Researcher: The target is a hemerythrin family protein from Nitrogeniibacter, or possibly one domain of it: MDLERSPQDGAPIVWEAGFETGIADMDEQHHILIDTLNEAQAKLRGEVRHEAIDQLLRDLLAYALYHFEAEEAMMQAADYAARQPETADAHVAQHREFAARIVAFRDRFTSTGELDREALLAFLGTWLREHILGIDQALARFIHAHPV

The starting design is an 82-residue minibinder: QDEAEAFFESFKKELYAMYRKIKKAIKDGDKKELKKILKELEEMMKRFLALFKKYGDGDKKFKSLLFFFNFLLDRLKRAIAQ

Predicted complex (target, then binder):
């Protein structure tokens, strides 16, 4: 085994205090999203059937799209784009990046039968850190500081 | 509009509860329970679509719940097929 490989490849993401936003709906959805990401990572590191890869990518996309719409509704209710325009744009850009990347992986897989598992695993790990632990926390702090 | 919001919030809470039931049934390997949950989810989806036609045509929040429904349906069907 190459020692340069990330210890996070296939390792489950364990819920910790840093994930909490204090917004009940967001926290519920983050639990489900983390479960979904953990399942995908575990399957990608194991022996997974061809048909199961397409289903994995569909699971990731379906739940993420629901979660993203819920967060964007929170942003709209808080008038976030008007009050924090650069951060709001960056937040939506991360949502679009995730969806576009999963669609691209799925399109390549359905057309060629190939999936770059290392690229997908690296993307999921990086995205999770930047999105859930970073920019989602910024939104939650803004909502707490500006209660409706 | 307040009625539509209350309806949306009710379905959202039911879907969270449904996710937890599915997760437990998968962990327990309980295919009989999974098939019961599938029937419940299909009935819930019929109620949702009837009210979506009445209140939510074109509404983003109602459309987003279809993603959550599809997510749960796909998980159930896979678990039952195992």
């Amino acid at each position: 085994m190459d020692l340069e490989r990330s210890p996070q490849d296939g390792a489950p993401i364990v819920w910790e205090a840093g994930f909490e936003t204090g917004i009940a709906d967001m926290d519920e959805q983050h639990h489900i999203l983390i479960d979904t990401l953990n399942e995908a990572q575990a399957k990608l590191r194991g022996e997974v059937r061809h048909e199961a890869i397409d289903q994995l990518l569909r699971d990731l996309l379906a739940y993420a799209l629901y979660h993203f719409e819920a967060e964007e509704a929170m942003m709209q209710a808080a008038d976030y784009a008007a009050r924090q325009p650069e951060t709001a744009d960056a937040h939506v850009a991360q949502h679009r990046e995730f969806a576009a990347r999963i669609v691209a992986f799925r399109d390549r897989f359905t057309s060629t039968g190939e999936l770059d598992r290392e690229a997908l695993l690296a993307f999921l790990g990086t995205w999770l850190r930047e999105h859930i632990l970073g920019i989602d926390q910024a939104l939650a702090r803004f909502i707490h500081a500006h209660p409706v | 509009q307040d009625e539509a919001e209350a309806f949306f919030e009710s379905f959202k809470k039911e879907l969270y509860a449904m996710y937890r039931k599915i997760k437990k049934a998968i962990k327990d390997g309980d295919k009989k329970e999974l098939k019961k949950i599938l029937k419940e989810l299909e009935e819930m989806m019929k109620r949702f679509l009837a009210l979506f036609k009445k209140y939510g045509d074109g509404d983003k929040k109602f459309k987003s719940l279809l993603f959550f429904f599809n997510f749960l349906l796909d998980r159930l069907k896979r678990a039952i097929a195992q």

Where do the two meet?

Modeller: On a helical face of the target, where acidic D25, E28, D35, E39, D59 and E69 surround a more hydrophobic patch of I32, A62, Y63, L65 and Y66. The binder's first helix lays Y16 and Y19 along target E28, Q29 and I32, while its K12, R20 and K23 pair with acidic side chains. Its third helix brings F67, F68 and F71 to the patch, followed by charged D74, R75 and R78. All the structures and outcomes here, whether gains, losses or ties, are computed estimates and not measurements.

Researcher: What does R75H do to the starting binder?

Modeller: It is predicted to bind worse. R75, on the third helix, forms a salt bridge with target E39, whereas the shorter, mostly neutral histidine only grazes that residue. Histidine may give up the charge pair without offering anything useful in return. The start remains the running best.

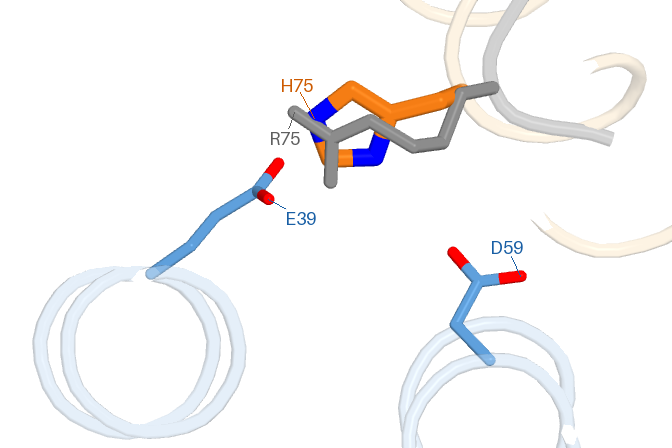
R75H near target E39 and D59, with the old side chain gray, the new one orange and target residues blue, as in all the close-ups. Only one of the repeated predictions is pictured each time, with dashes for its possible hydrogen bonds; a bond that most other predictions lack is treated as absent in the text.

Researcher: And the candidate with M45F/F67Y?

Modeller: The modelled interaction is about as strong as before, so neither edit is kept. Position 45, on the second helix, has no lasting contact with the target as either residue. On the third, tyrosine 67 rests against target L65 and Y66 just as phenylalanine does.

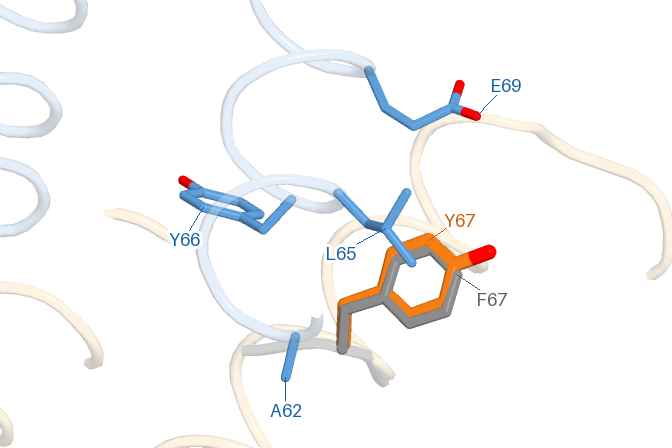
F67Y beside target A62, L65, Y66 and E69.

Researcher: What about R20A/F71Y?

Modeller: That pair is expected to reduce affinity and is set aside. Alanine 20 cannot make the arginine's salt bridge to target E28. Tyrosine 71 stays against target D59 and Y63 and hydrogen-bonds to T36, but loses the contact with I32. Either the missing charge or the more polar ring could be responsible.

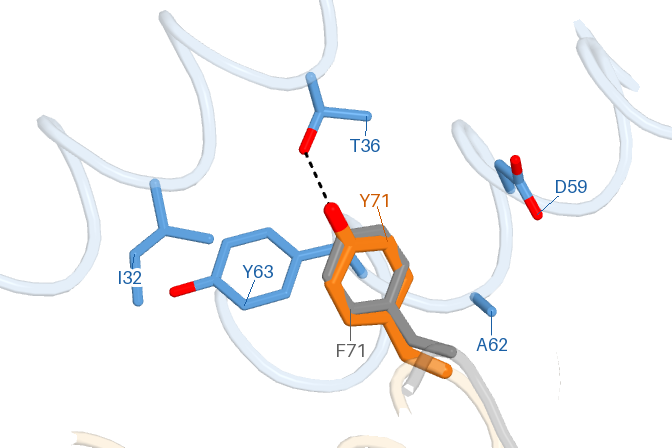
F71Y among target I32, T36, D59, A62 and Y63.

Researcher: How does K60L/R78I fare?

Modeller: It is predicted to bind far worse than the start. Position 60, on the third helix, only brushes target E69 as lysine or leucine. Isoleucine 78 keeps the contact with target Q55, but loses both the salt bridge to D59 and the arginine's awkward closeness to K43. Removing positive charge opposite an acidic surface might hurt, though this candidate cannot separate the two edits.

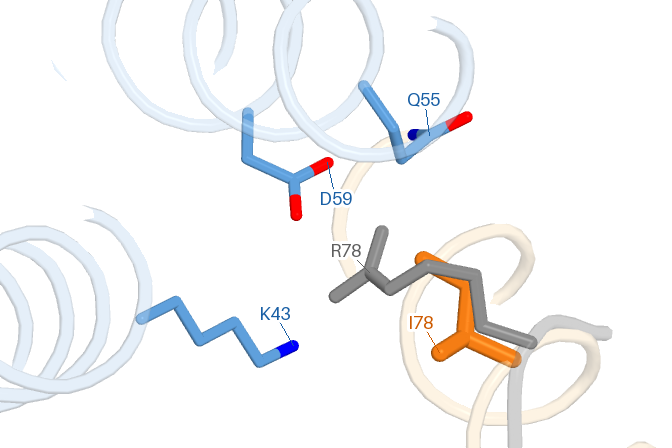
R78I near target K43, Q55 and D59.

Researcher: What happens with K23H/F67L?

Modeller: Predicted binding is essentially unchanged, and the start stays in place. Histidine 23 leans on target D35 where lysine makes a salt bridge. Leucine 67 holds on to target Y66 but not L65. Binder Y16 gains a hydrogen bond to target D25, which may help offset the losses.

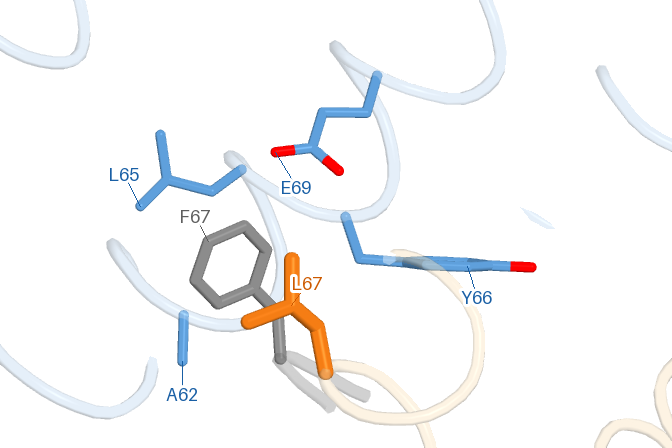
F67L beside target A62, L65, Y66 and E69.

Researcher: And F67Y by itself?

Modeller: It is expected to leave affinity about the same and is not adopted. The ring still lies against target L65 and Y66, so the added hydroxyl appears to be tolerated without contributing much.

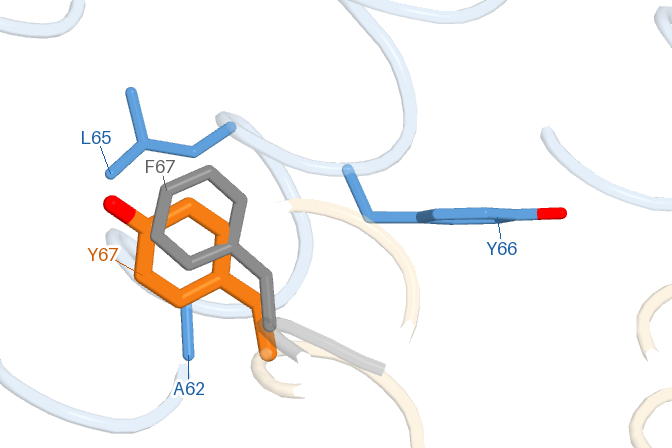
F67Y with target A62, L65 and Y66.

Researcher: What comes of F68Y/D74E?

Modeller: The modelled interaction gets much weaker, and the pair is dropped. In the start, binder F68 nestles against target Y63 and Y66, while D74 hydrogen-bonds to target Q55 and sits near the like-charged D59. The candidate has no reliable placement on the target, so its contacts cannot explain the result. A crowded hydroxyl or a longer acidic side chain are only guesses.

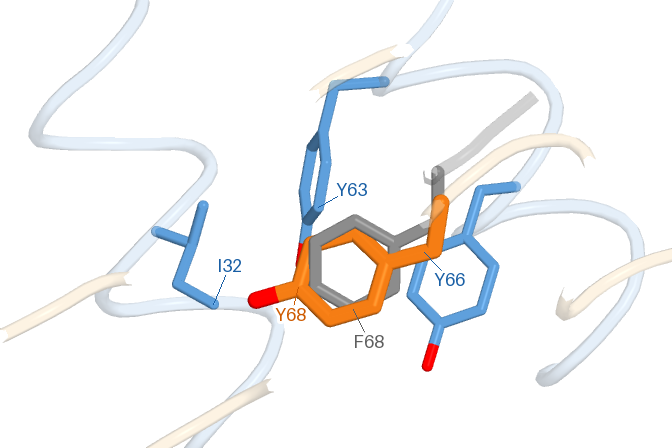
F68Y near target I32, Y63 and Y66.

Researcher: What does F68D do alone?

Modeller: It is predicted to bind worse, so phenylalanine stays. Aspartate hydrogen-bonds to target Y63 and Y66 and still touches the latter, but binder Y16 loses its hold on target Q29. New hydrogen bonds apparently do not repay the loss of a hydrophobic ring between those tyrosines, perhaps because a charge is costly to bury.

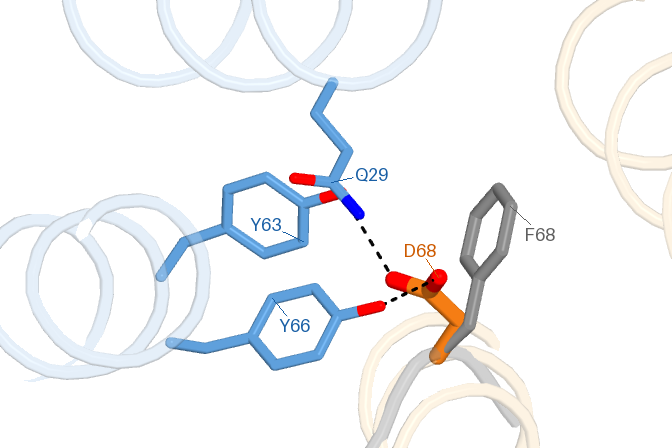
F68D with target Q29, Y63 and Y66, the old binder laid onto the new pose.

Researcher: How about F8Y/R78T?

Modeller: This candidate is expected to enhance affinity and becomes the running best. On the first helix, F8 has no consistent target contact, while tyrosine just reaches target Y66 and A70. Threonine 78 keeps touching target Q55, shedding both the D59 salt bridge and the likely repulsion from K43. Binder Y16 also settles against target I32. Neither edit can claim the credit alone, but the salt bridge at 78 looks dispensable.

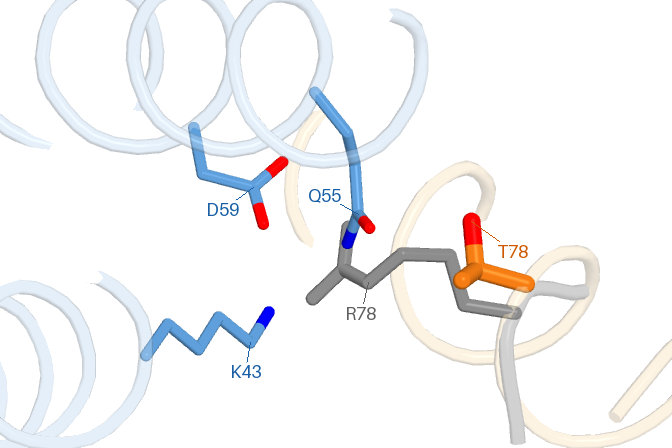
R78T near target K43, Q55 and D59.

Researcher: What does the binder's L65H do on that background?

Modeller: The modelled interaction holds about level, so leucine stays. Either side chain at this third-helix position lies against target Y66, which suggests the contact does not strictly need an aliphatic residue.

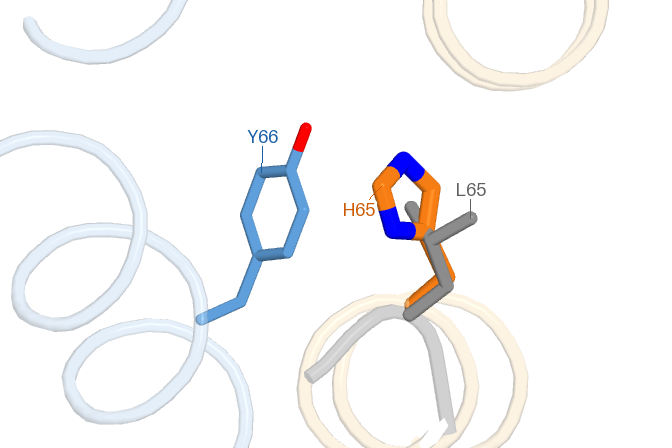
Binder L65H beside target Y66.

Researcher: And K60Y?

Modeller: It is predicted to bind much worse than the running best and is discarded. The lysine hardly meets target E69, whereas tyrosine lies against target A73 and Q76. Meanwhile binder K61 loses target A73, and Y16 loses some of its contact with target Q29. Both candidates that replace K60 fall sharply, so its charge may matter more than its slight contact suggests.

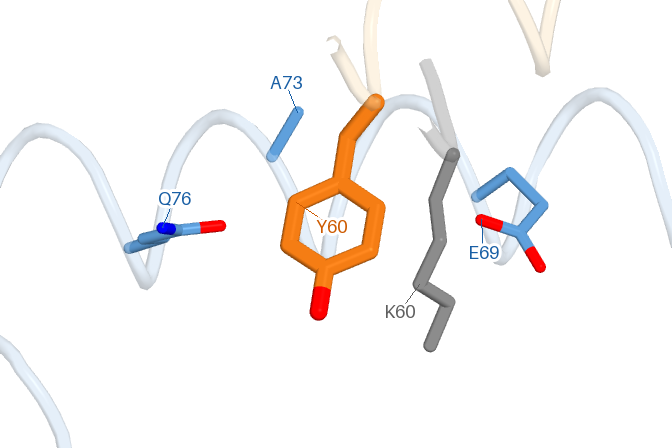
K60Y near target E69, A73 and Q76.

Researcher: What is the result for F67D/D74N?

Modeller: No real change in affinity is expected, and the pair is not carried forward. Aspartate 67 leaves target L65 and Y66 for A62. In the running best, D74 has a salt bridge with target R58 but sits close to D59; asparagine gives up both charge interactions and only skims Q55 and D59. Position 67 seems permissive, although one edit could be masking the other.

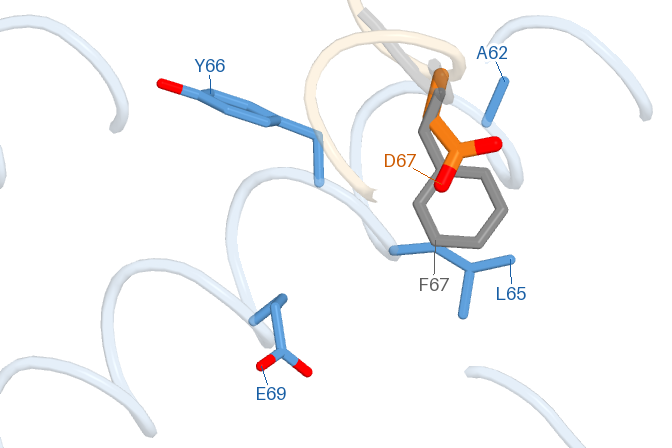
F67D beside target A62, L65, Y66 and E69.

Researcher: How does Y16R/S64F come out?

Modeller: It is predicted to bind far worse, so both are left behind. Binder Y16 spans target E28, Q29 and I32 and hydrogen-bonds to Q29, while the small S64 sits against target E69. After the edits, the prediction cannot place the binder with confidence. Losing the broad ring or adding bulk at 64 could each disturb the fit, but there are no dependable contacts to decide between them.

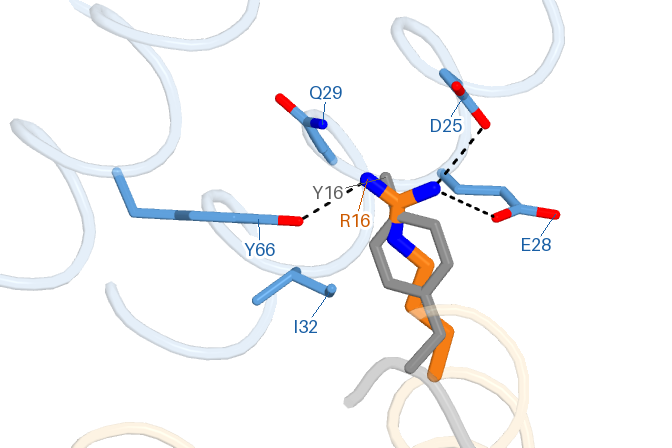
Y16R near target D25, E28, Q29, I32 and Y66.

Researcher: What about F71I?

Modeller: The modelled interaction becomes much weaker, and F71 stays. The phenylalanine reaches across target I32, D59 and Y63, whereas isoleucine meets only A62 and Y63. Nearby, binder S64 loses target E69 and F67 loses target L65. Hydrophobicity alone seems insufficient here; the ring's reach and flat shape probably help seat the helix.

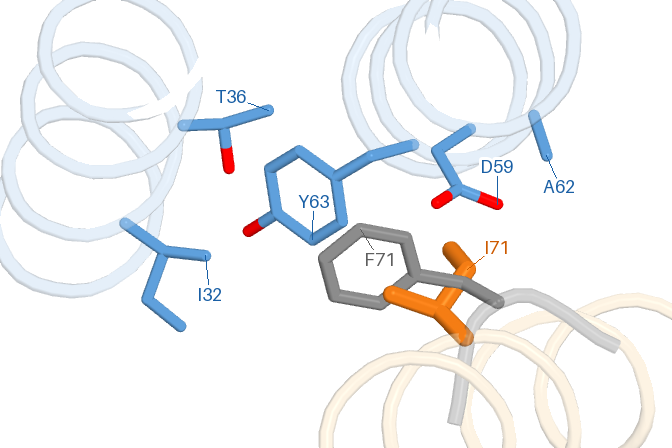
F71I among target I32, T36, D59, A62 and Y63.

Researcher: And R75I?

Modeller: It is predicted to bind better and takes over as the running best. The salt bridge from 75 to target E39 disappears, and isoleucine makes only glancing contact with target D59. However, binder K23 switches from target D35 to E39, and Y16 gains a hydrogen bond to target D25. That rearrangement may explain why isoleucine helps where histidine, on the earlier background, does not. Position 75 itself apparently need not be charged.

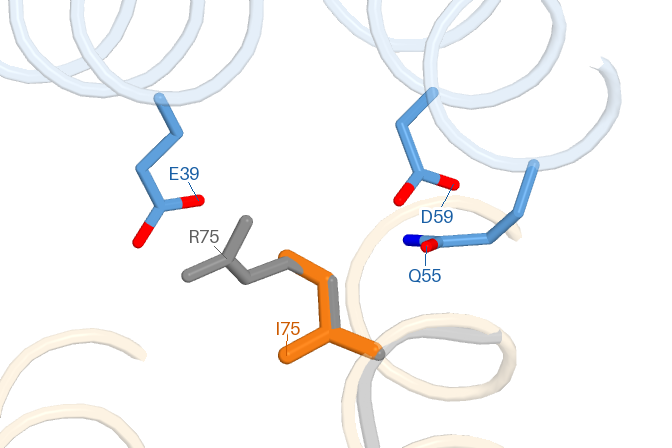
R75I near target E39, Q55 and D59.

Researcher: What does I26K do?

Modeller: Expected affinity stays about where it is, so the edit is not retained. I26, on the first helix, makes no regular contact with the target, and lysine forms a salt bridge with target E39. But binder K23 then returns from E39 to D35, and Y16 loses target I32. The new pairing may simply be balanced by those shifts.

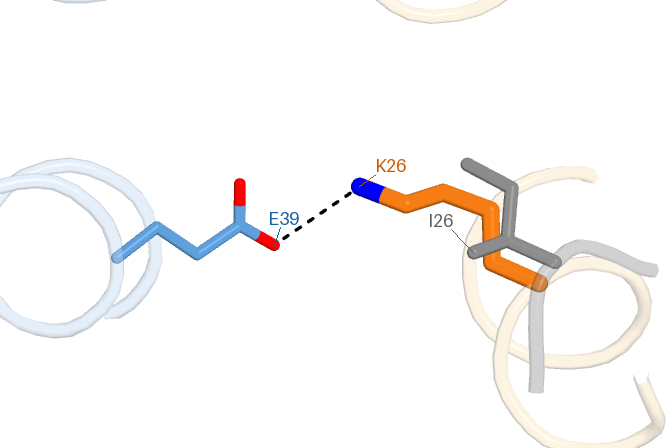
I26K beside target E39.

Researcher: How does F48W/D74G fare?

Modeller: The modelled interaction gets stronger, making this the running best. Position 48, on the second helix, has no persistent target contact either way, so any effect of tryptophan is presumably indirect. Glycine 74 gives up the salt bridge to target R58 but also removes a negative charge from beside target D59. Relief of repulsion is plausible, yet asparagine also removes that charge and brings no gain alongside F67D. The contacts do not settle which edit helps.

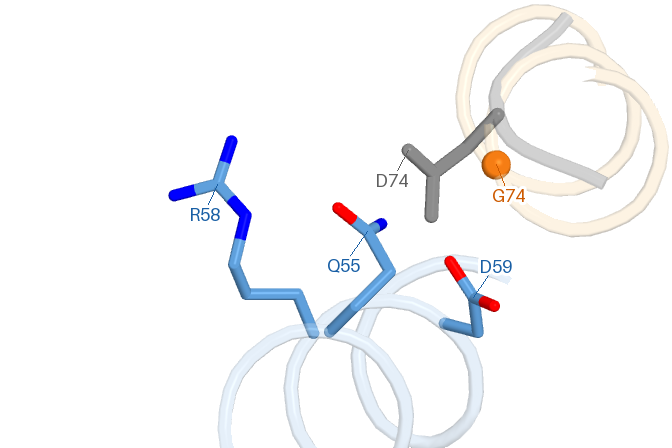
D74G near target Q55, R58 and D59.

Researcher: And F67Y on this background?

Modeller: It is predicted to bind about equally well, so phenylalanine stays. Both rings contact target L65 and Y66, and again the hydroxyl seems to add little.

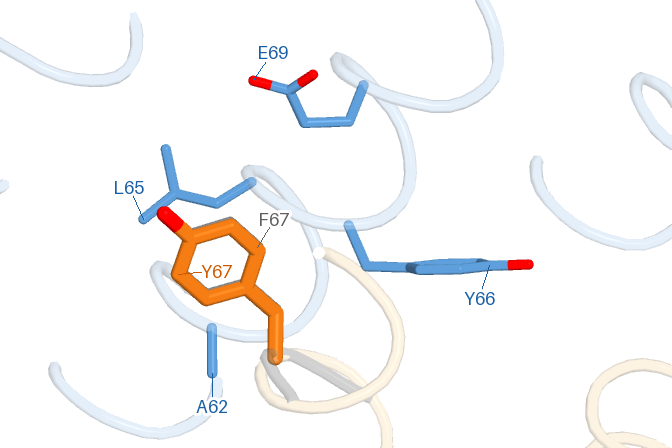
F67Y alongside target A62, L65, Y66 and E69.

Researcher: Which design comes out best overall?

Modeller: The one carrying F8Y/F48W/D74G/R75I/R78T, which is predicted to bind far better than the start, with a confidently modelled interface. Its sequence is: QDEAEAFYESFKKELYAMYRKIKKAIKDGDKKELKKILKELEEMMKRWLALFKKYGDGDKKFKSLLFFFNFLLGILKTAIAQ

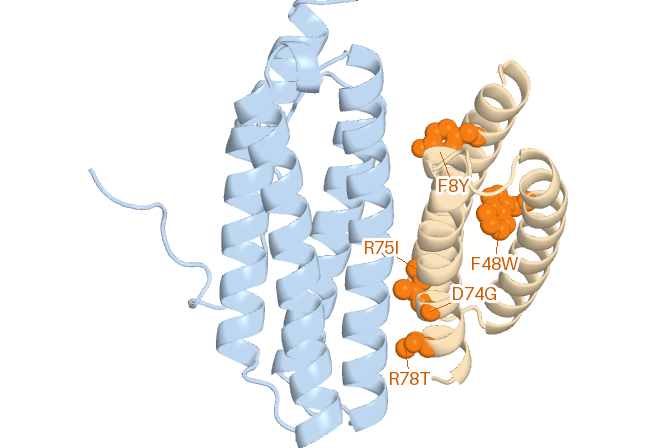
The final complex, with the target pale blue, the binder pale orange and side chains that differ from the start as orange spheres.

Researcher: So what does this target want from a binder?

Modeller: The predictions favor an aromatic core, with binder F68 against target Y63 and Y66, and F71 across target I32, D59 and Y63. Single edits give the clearest support for these two rings. Binder Y16 and Y19 complete the cover of target I32 and hydrogen-bond to Q29 and D35, though neither is changed in isolation. Around them, the positive K12, R20 and K23 pair with target D25, E28 and E39. Lysine is also favored at binder position 60, while 65 and 67 appear more forgiving.

Toward the end of the third helix, the predictions favor uncharged residues: isoleucine at 75 and, with their accompanying edits, glycine at 74 and threonine at 78. They disfavor aspartate at 68, isoleucine at 71, tyrosine at 60 and histidine at 75, as well as the pairs R20A/F71Y, K60L/R78I, F68Y/D74E and Y16R/S64F. An added salt bridge or hydrogen bond does not by itself raise predicted affinity, and is a poor trade when it costs one of the core rings.